# Single substitutions in a nanobody against a DUF7661 domain-containing protein

Target, a DUF7661 domain-containing protein from Gammaproteobacteria: MWLKFDVFGTPMSVLRQNGEWLLFRDSGTGLRARVYEVVIPAELSDKDLASYLADIFHENATAHHANVTRSNKS

Starting nanobody (VHH): EVQLVESGGGLVQPGGSLRLSCAASGFLSSFPFTAWYRQAPGKGRELVAGILHGGSTYYADSVKGRFTISRDNAKNTLYLQMNSLRPEDTAVYYCAAHSGRRGYSGTGAHWGQGTLVTVSS

Backbone model:
Amino acid sequence: MWLKFDVFGTPMSVLRQNGEWLLFRDSGTGLRARVYEVVIPAELSDKDLASYLADIFHENATAHHANVTRSNKS
Amino acid sequence: EVQLVESGGGLVQPGGSLRLSCAASGFLSSFPFTAWYRQAPGKGRELVAGILHGGSTYYADSVKGRFTISRDNAKNTLYLQMNSLRPEDTAVYYCAAHSGRRGYSGTGAHWGQGTLVTVSS
Repeated sequence: MWLKFDVFGTPMSVLRQNGEWLLFRDSGTGLRARVYEVVIPAELSDKDLASYLADIFHENATAHHANVTRSNKS
Repeated sequence: EVQLVESGGGLVQPGGSLRLSCAASGFLSSFPFTAWYRQAPGKGRELVAGILHGGSTYYADSVKGRFTISRDNAKNTLYLQMNSLRPEDTAVYYCAAHSGRRGYSGTGAHWGQGTLVTVSS
């Protein structure tokens, strides 16, 4: 199940696989690129992912893109 | 590089209390997630409680209502208040600071050496 986020204007997806959270940057073509440098603790629940990503990427915040939001569709 | 040192472990009777401390050499407030984990003999390491940078807290279901995590940023110390202890809480307790990026330990986390908590009659 893919969880989708808007991370300060950057579309990202998170997949739960083998007990881990895997982070991807989404493209306009539907392809996803793995973001290996970011580690999401496996113990976080899906409800905490937006605030975690907000903290990790806080330097990317701008006036136009001030927040991290989760898509209603998983 | 941040160093973490746990203290406060010991032997306690069921129903008793202990307070664990984790002293850090760096700014704990700079980490997205700081947490206590535990590992019982023969078992994997599990999250006990965590605190996000913004102050939100997390608890394993087995400890909710009995354990309280807190952070004192001025002292660079993470605490775990453990009340109503049970024999199944017996474990080595570890403090962890998650940087969220692989440049630290290959896993994105810094770990202490652990402090043993034994809950026994």

The site combined the target's strand residue R34, a loop stretch (Y36, E37, V38, V39, P41, E43, L44) and a helical surface (K47, D48, S51, Y52, D55, I56, F57, H58), mixing acidic side chains with hydrophobic patches. In the starting design, the binder's CDR3 ran along the target loop and reached I56, CDR1 touched both loop and helix, CDR2 met D55, and the framework rested against E43.

All structures and outcomes here came from computation, and no affinity was measured. Residues are numbered sequentially along each chain, without an antibody numbering scheme. Every substitution was made in the binder, on the best design so far.

## Y58->N

Y58, in CDR2, had no steady contact with the target. With Y58->N introduced, the prediction was for much tighter binding than in the starting design. N58 formed a hydrogen bond to target D48, suggesting that a short amide suited this acidic spot better than a bulky ring. The substitution was carried forward.

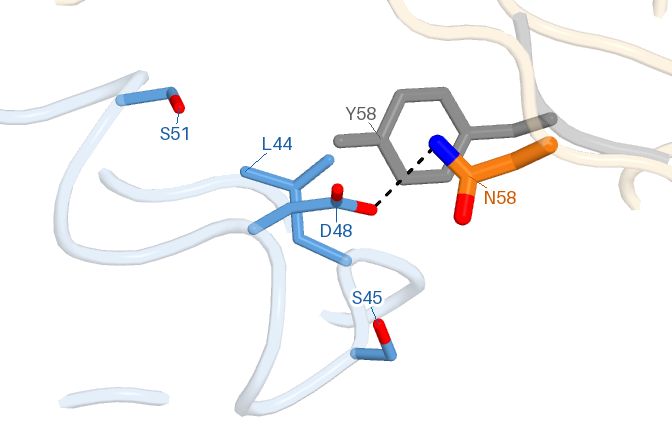
Y58->N beside target L44, D48 and S51, with the old side chain gray, the new one orange and target residues blue. Dashes in these pictures mark polar contacts in a single prediction; the text counts only contacts that most of the models share.

## G108->A

G108, in CDR3, made no consistent contact. According to the prediction, G108->A left the binder no better or worse at holding the target. The new methyl group lay against target V39, and binder R102 no longer sat near the like charge of target R34. Both changes looked helpful but apparently mattered little, and G108 stayed.

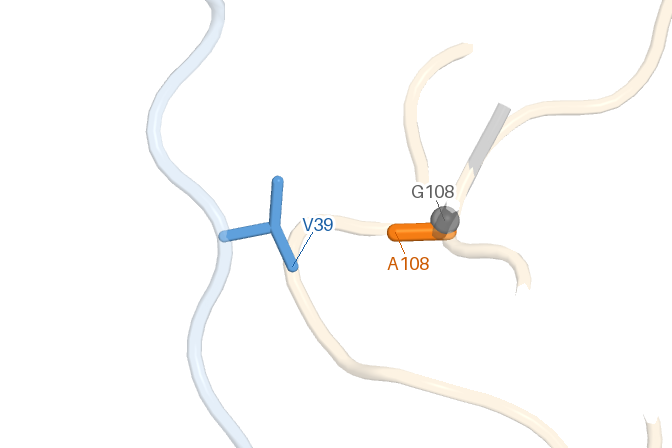
G108->A with target V39.

## G100->K

G100, in CDR3, shared a backbone-to-backbone hydrogen bond with target V39. The mutant's predicted affinity sank far below that of the best design so far. The complex could not be modelled with confidence, so there were no reliable new contacts to read. A long side chain may not have fitted where the two backbones came together. Glycine was retained.

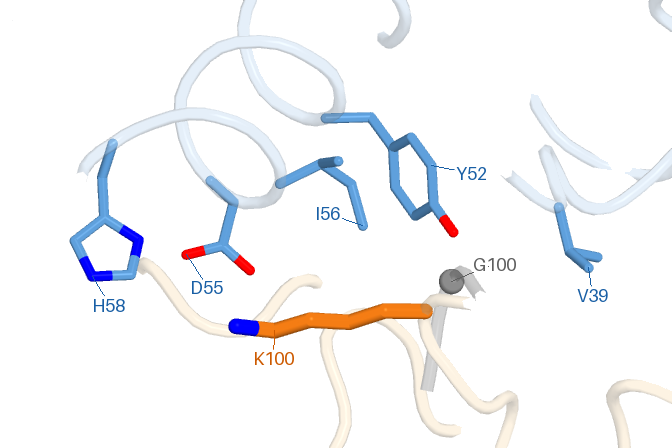
G100->K with target V39, Y52, D55, I56 and H58.

## R101->K

R101, in CDR3, donated a hydrogen bond to the backbone of target I56. When lysine was introduced, modelled binding held steady. K101 lacked that bond and only grazed target E37, V39 and I56. The bond therefore seemed dispensable, at least while the position kept its positive charge. The substitution was not adopted.

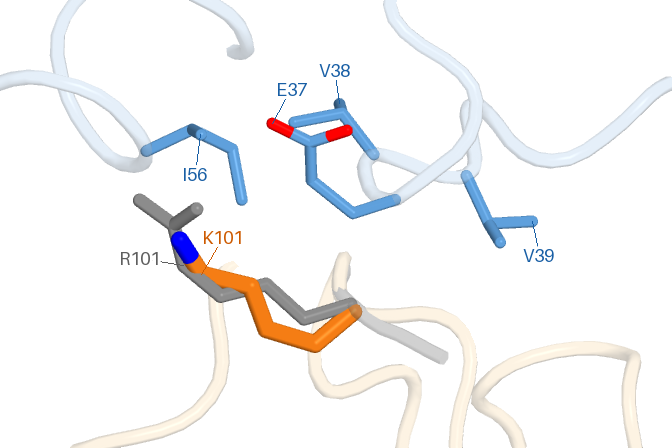
R101->K among target E37, V38, V39 and I56.

## F33->Y

F33, in CDR1, lay against target P41, E43 and L44. The prediction was that F33->Y made the binder better at holding the target. Y33 kept those contacts, reached target Y52 and hydrogen-bonded to E43. Elsewhere, binder L52 met target L44, while binder N58 lost its hydrogen bond to D48. Tyrosine probably suited this mixed patch by preserving the ring's packing and offering the carboxylate a hydroxyl. This mutant became the best design so far.

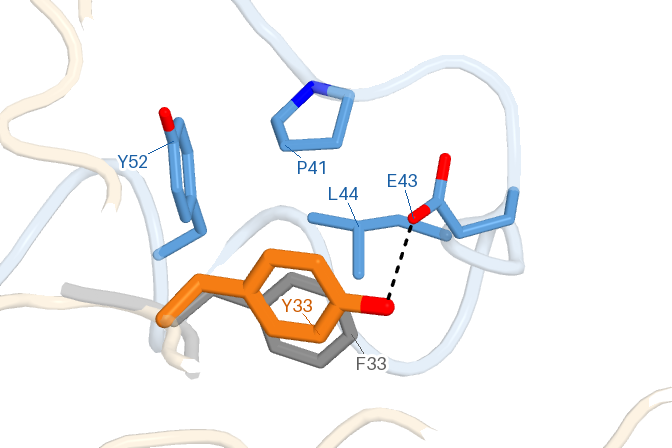
F33->Y with target P41, E43, L44 and Y52.

## S56->Y

S56, in CDR2, was hydrogen-bonded to target D48. The mutant's computed affinity fell far below that of the best design so far. Y56 merely brushed target K47 and D48, and the bond from binder Y33 to E43 also disappeared. The large ring likely could not place its hydroxyl where serine's had been, so S56 was kept.

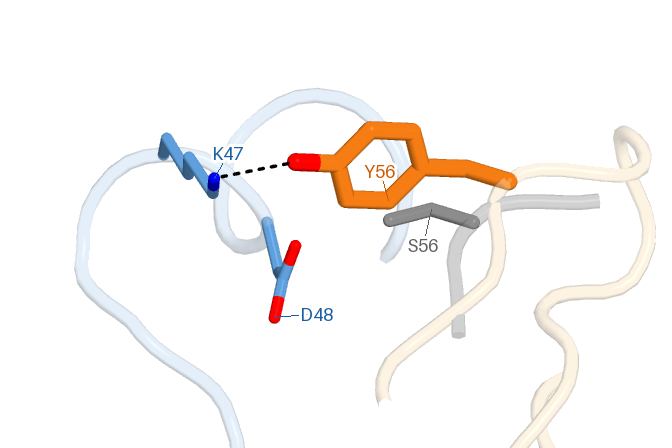
S56->Y beside target K47 and D48.

## R102->F

R102, in CDR3, hydrogen-bonded to the backbone of target Y36, paired backbones with E37 and leaned on E37 and V39, while lying near the positive R34. With phenylalanine in its place, predicted binding was looser. F102 preserved the backbone pairing and packing but lost the bond to Y36. That bond may have been worth more than any relief from charge repulsion. Arginine remained.

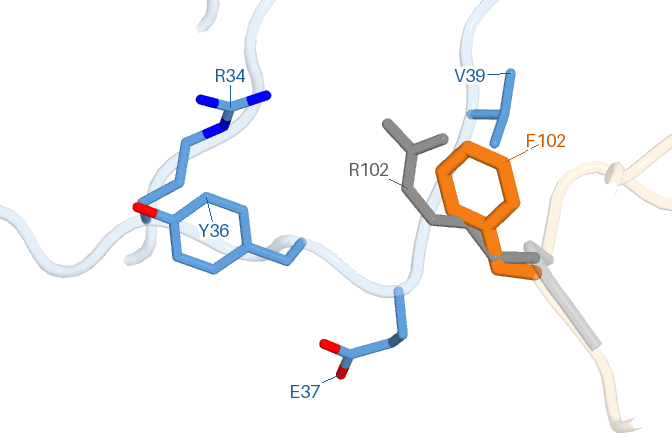
R102->F with target R34, Y36, E37 and V39.

## H53->R

H53, in CDR2, touched target D55 and hydrogen-bonded to it. By the prediction, H53->R left the binder about equally able to hold the target. R53 stayed against D55 and formed a salt bridge with it, which seemingly exchanged one polar interaction for another of similar value. The design kept H53.

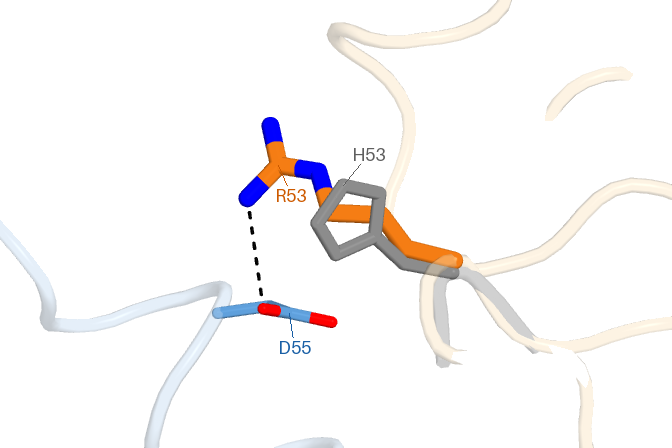
H53->R next to target D55.

## S99->R

S99, in CDR3, had only a glancing contact with target I56. The mutant's expected affinity stayed level with that of the best design so far. R99 scarcely reached I56 either, suggesting that the extra length and charge lay mostly outside the interface. It was not carried forward.

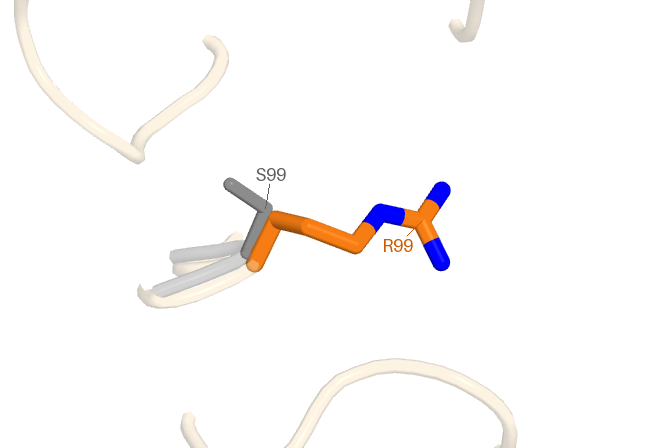
S99->R, with no target residue near enough to be drawn.

## G100->A

This substitution added just a methyl group to G100, the CDR3 residue paired with the backbone of target V39. With alanine introduced, modelled binding was much looser. A100 kept the backbone bond and touched target I56, and binder R101 gained contact with E37. However, binder P32 left D55, and binder Y33 lost both its packing and its hydrogen bond with E43. Taken with the lysine mutant, this suggested that even a small side chain pushed the binder out of position. G100 stayed.

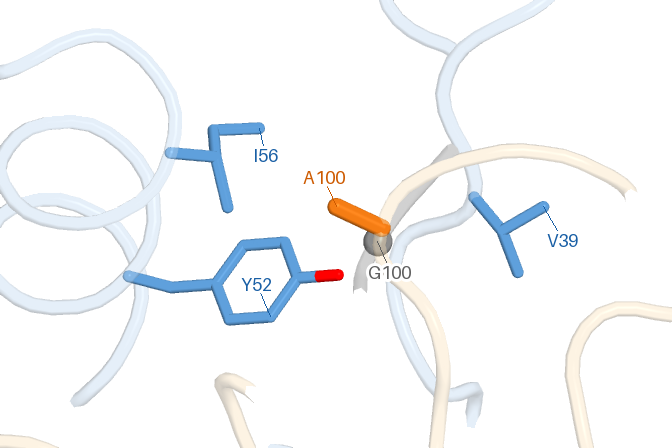
G100->A with target V39, Y52 and I56.

## Y33->N

Y33, in CDR1, contacted target P41, E43, L44 and Y52 and hydrogen-bonded to E43. According to the prediction, Y33->N made the binder far worse at holding the target. No dependable arrangement of the complex emerged. Since both phenylalanine and tyrosine had packed here, a small polar side chain probably could not stand in for the ring. Y33 was retained.

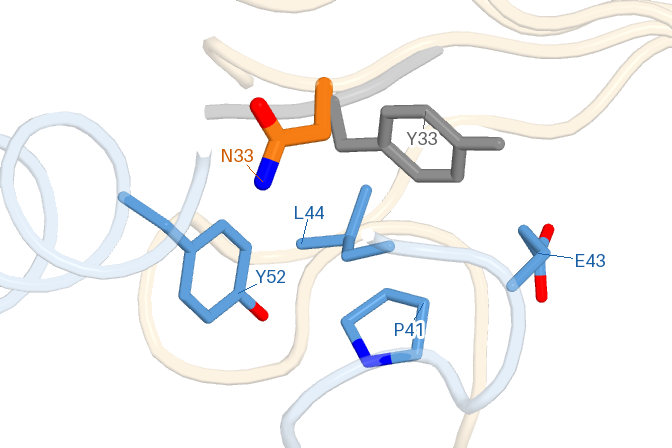
Y33->N, with the mutant laid onto the earlier design's pose beside target P41, E43, L44 and Y52.

## L52->G

Binder L52, in CDR2, rested on target L44 and D48. The mutant's predicted affinity rose above that of the best design so far. G52 itself only skimmed target D55, but contacts shifted across the interface. Framework R45 formed a salt bridge with target E43, binder H53 met target H58, and binder N58 settled against D48. In exchange, binder P32 lost target Y52, and binder Y33 lost P41 and its hydrogen bond to E43. Removing the leucine may have let the binder seat itself more favorably overall. The substitution was carried forward.

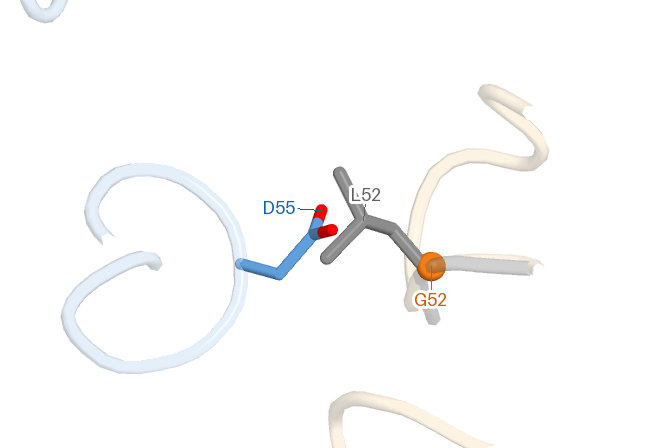
L52->G near target D55, with the old binder laid onto the new pose.

## H98->F

H98, in CDR3, sat against target P41. Introducing phenylalanine gave much looser computed binding. F98 still touched P41, and hydrogen bonds even appeared from framework Y37 to target E43 and from the backbone of binder H53 to D55. These contacts did not explain the drop. Histidine was kept.

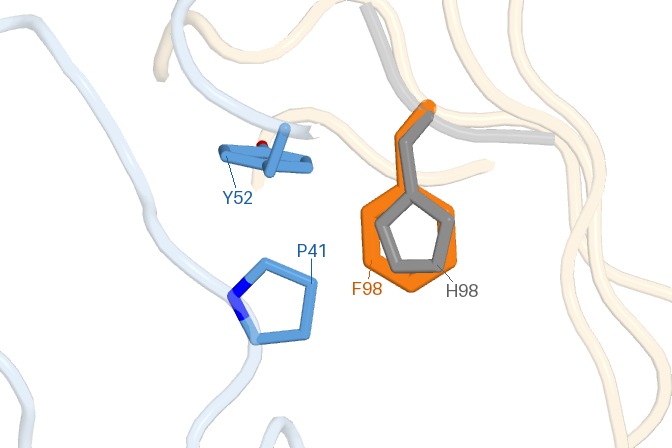
H98->F with target P41 and Y52.

## G52->N

G52, in CDR2, was only marginally in contact with target D55. The prediction was that G52->N left the binder far less able to hold the target. N52 just grazed target S51 and D55. Binder Y33 picked up L44, and framework K64 moved away from the like charge of target K47, but binder H53 lost target H58 and binder N58 lost D48. Both lost contacts had arrived with glycine, supporting the idea that a side chain here obstructed that seating. G52 remained.

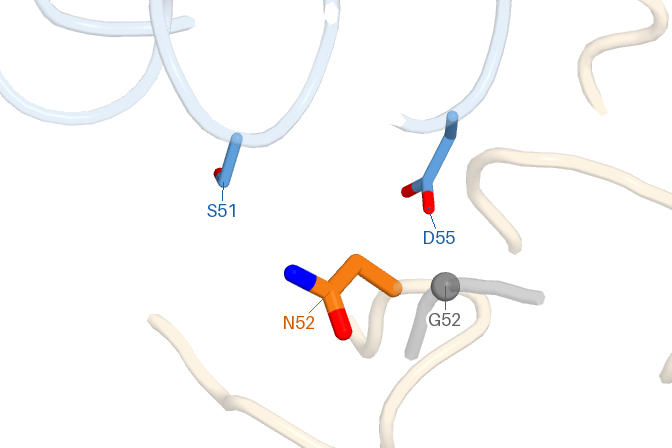
G52->N beside target S51 and D55.

## N58->L

Binder N58, in CDR2, now lay against target D48 without a hydrogen bond. The leucine mutant's modelled affinity sank below that of the best design so far. L58 still touched D48, and framework K64 was no longer close to target K47. A nonpolar side chain was probably a poorer neighbor for the carboxylate than an amide of similar size. The substitution was dropped.

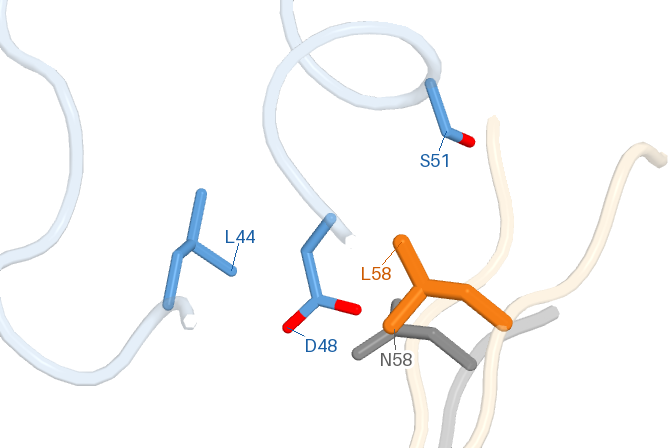
N58->L with target L44, D48 and S51.

## N58->R

The same asparagine, resting on target D48, was changed to arginine. With N58->R introduced, predicted binding loosened. R58 touched and hydrogen-bonded to target S51 instead of pairing with D48, and framework L47 lost contact with E43. Arginine may have been too long to use the nearby opposite charge. N58 stayed.

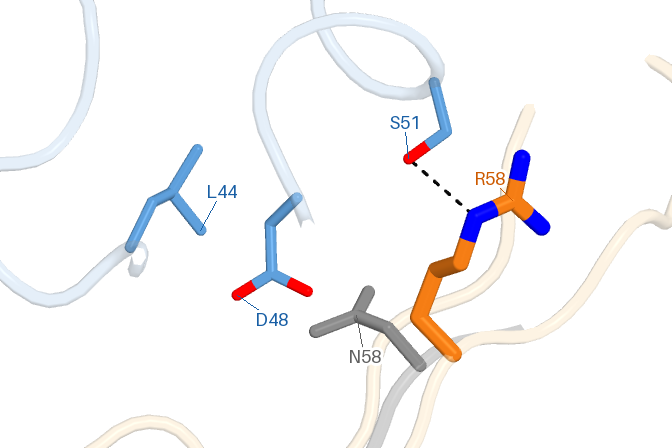
N58->R with target L44, D48 and S51.

## P32->Y

P32, in CDR1, leaned on target I56. According to the prediction, P32->Y made the binder much worse at holding the target. Y32 touched target D55 and H58 as well as I56, so the contacts alone did not account for the result. Proline's compact, rigid ring may have helped shape CDR1, and it was retained.

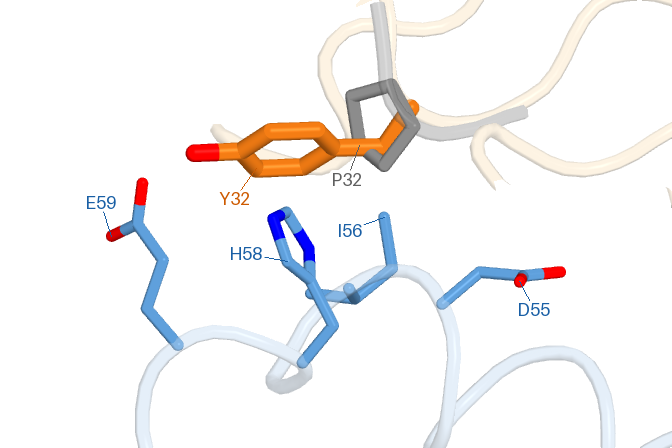
P32->Y among target D55, I56, H58 and E59.

## The final design

The best design overall was the L52->G mutant, which also carried Y58->N and F33->Y. It was predicted to bind far better than the starting nanobody, and its interface was modelled with confidence.

Final sequence: EVQLVESGGGLVQPGGSLRLSCAASGFLSSFPYTAWYRQAPGKGRELVAGIGHGGSTNYADSVKGRFTISRDNAKNTLYLQMNSLRPEDTAVYYCAAHSGRRGYSGTGAHWGQGTLVTVSS

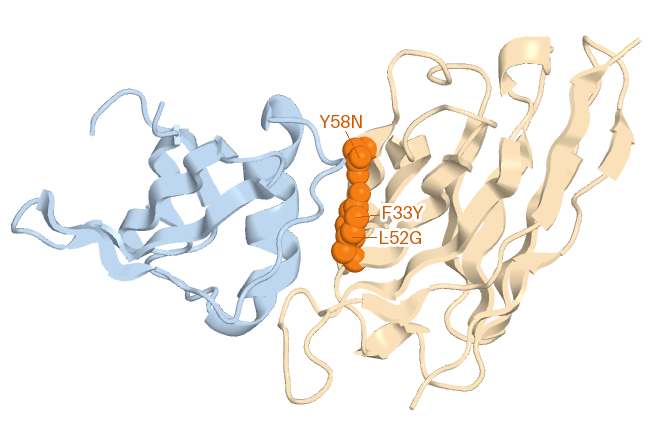
The whole final complex, with the target pale blue, the binder pale orange and side chains that differ from the start as orange spheres.

## What this target wants from a binder

The predictions favored a CDR3 lying backbone to backbone with target E37 and V39. That meant glycine at binder position 100, arginine at 102 to reach the backbone of target Y36, and histidine over phenylalanine at 98, against target P41. In CDR1 they favored proline at 32, against target I56, and an aromatic ring at 33, preferably tyrosine, against target Y52.

Facing the helical surface, they favored small CDR2 residues: glycine at 52, and the short polar serine at 56 and asparagine at 58 near target D48. Framework Y37, R45 and L47 gathered around target E43 in the final model, although none was varied. The substitutions tried at binder positions 53, 99, 101 and 108 made little predicted difference.

The changes to avoid, by these predictions, were adding a side chain at binder position 52 or 100, removing the ring at 33, placing leucine or arginine at 58, and putting bulky aromatics at 32, 56, 58 or 102. Despite the site's acidity, added positive charge brought no predicted gain, and a close fit appeared to matter more than extra contacts.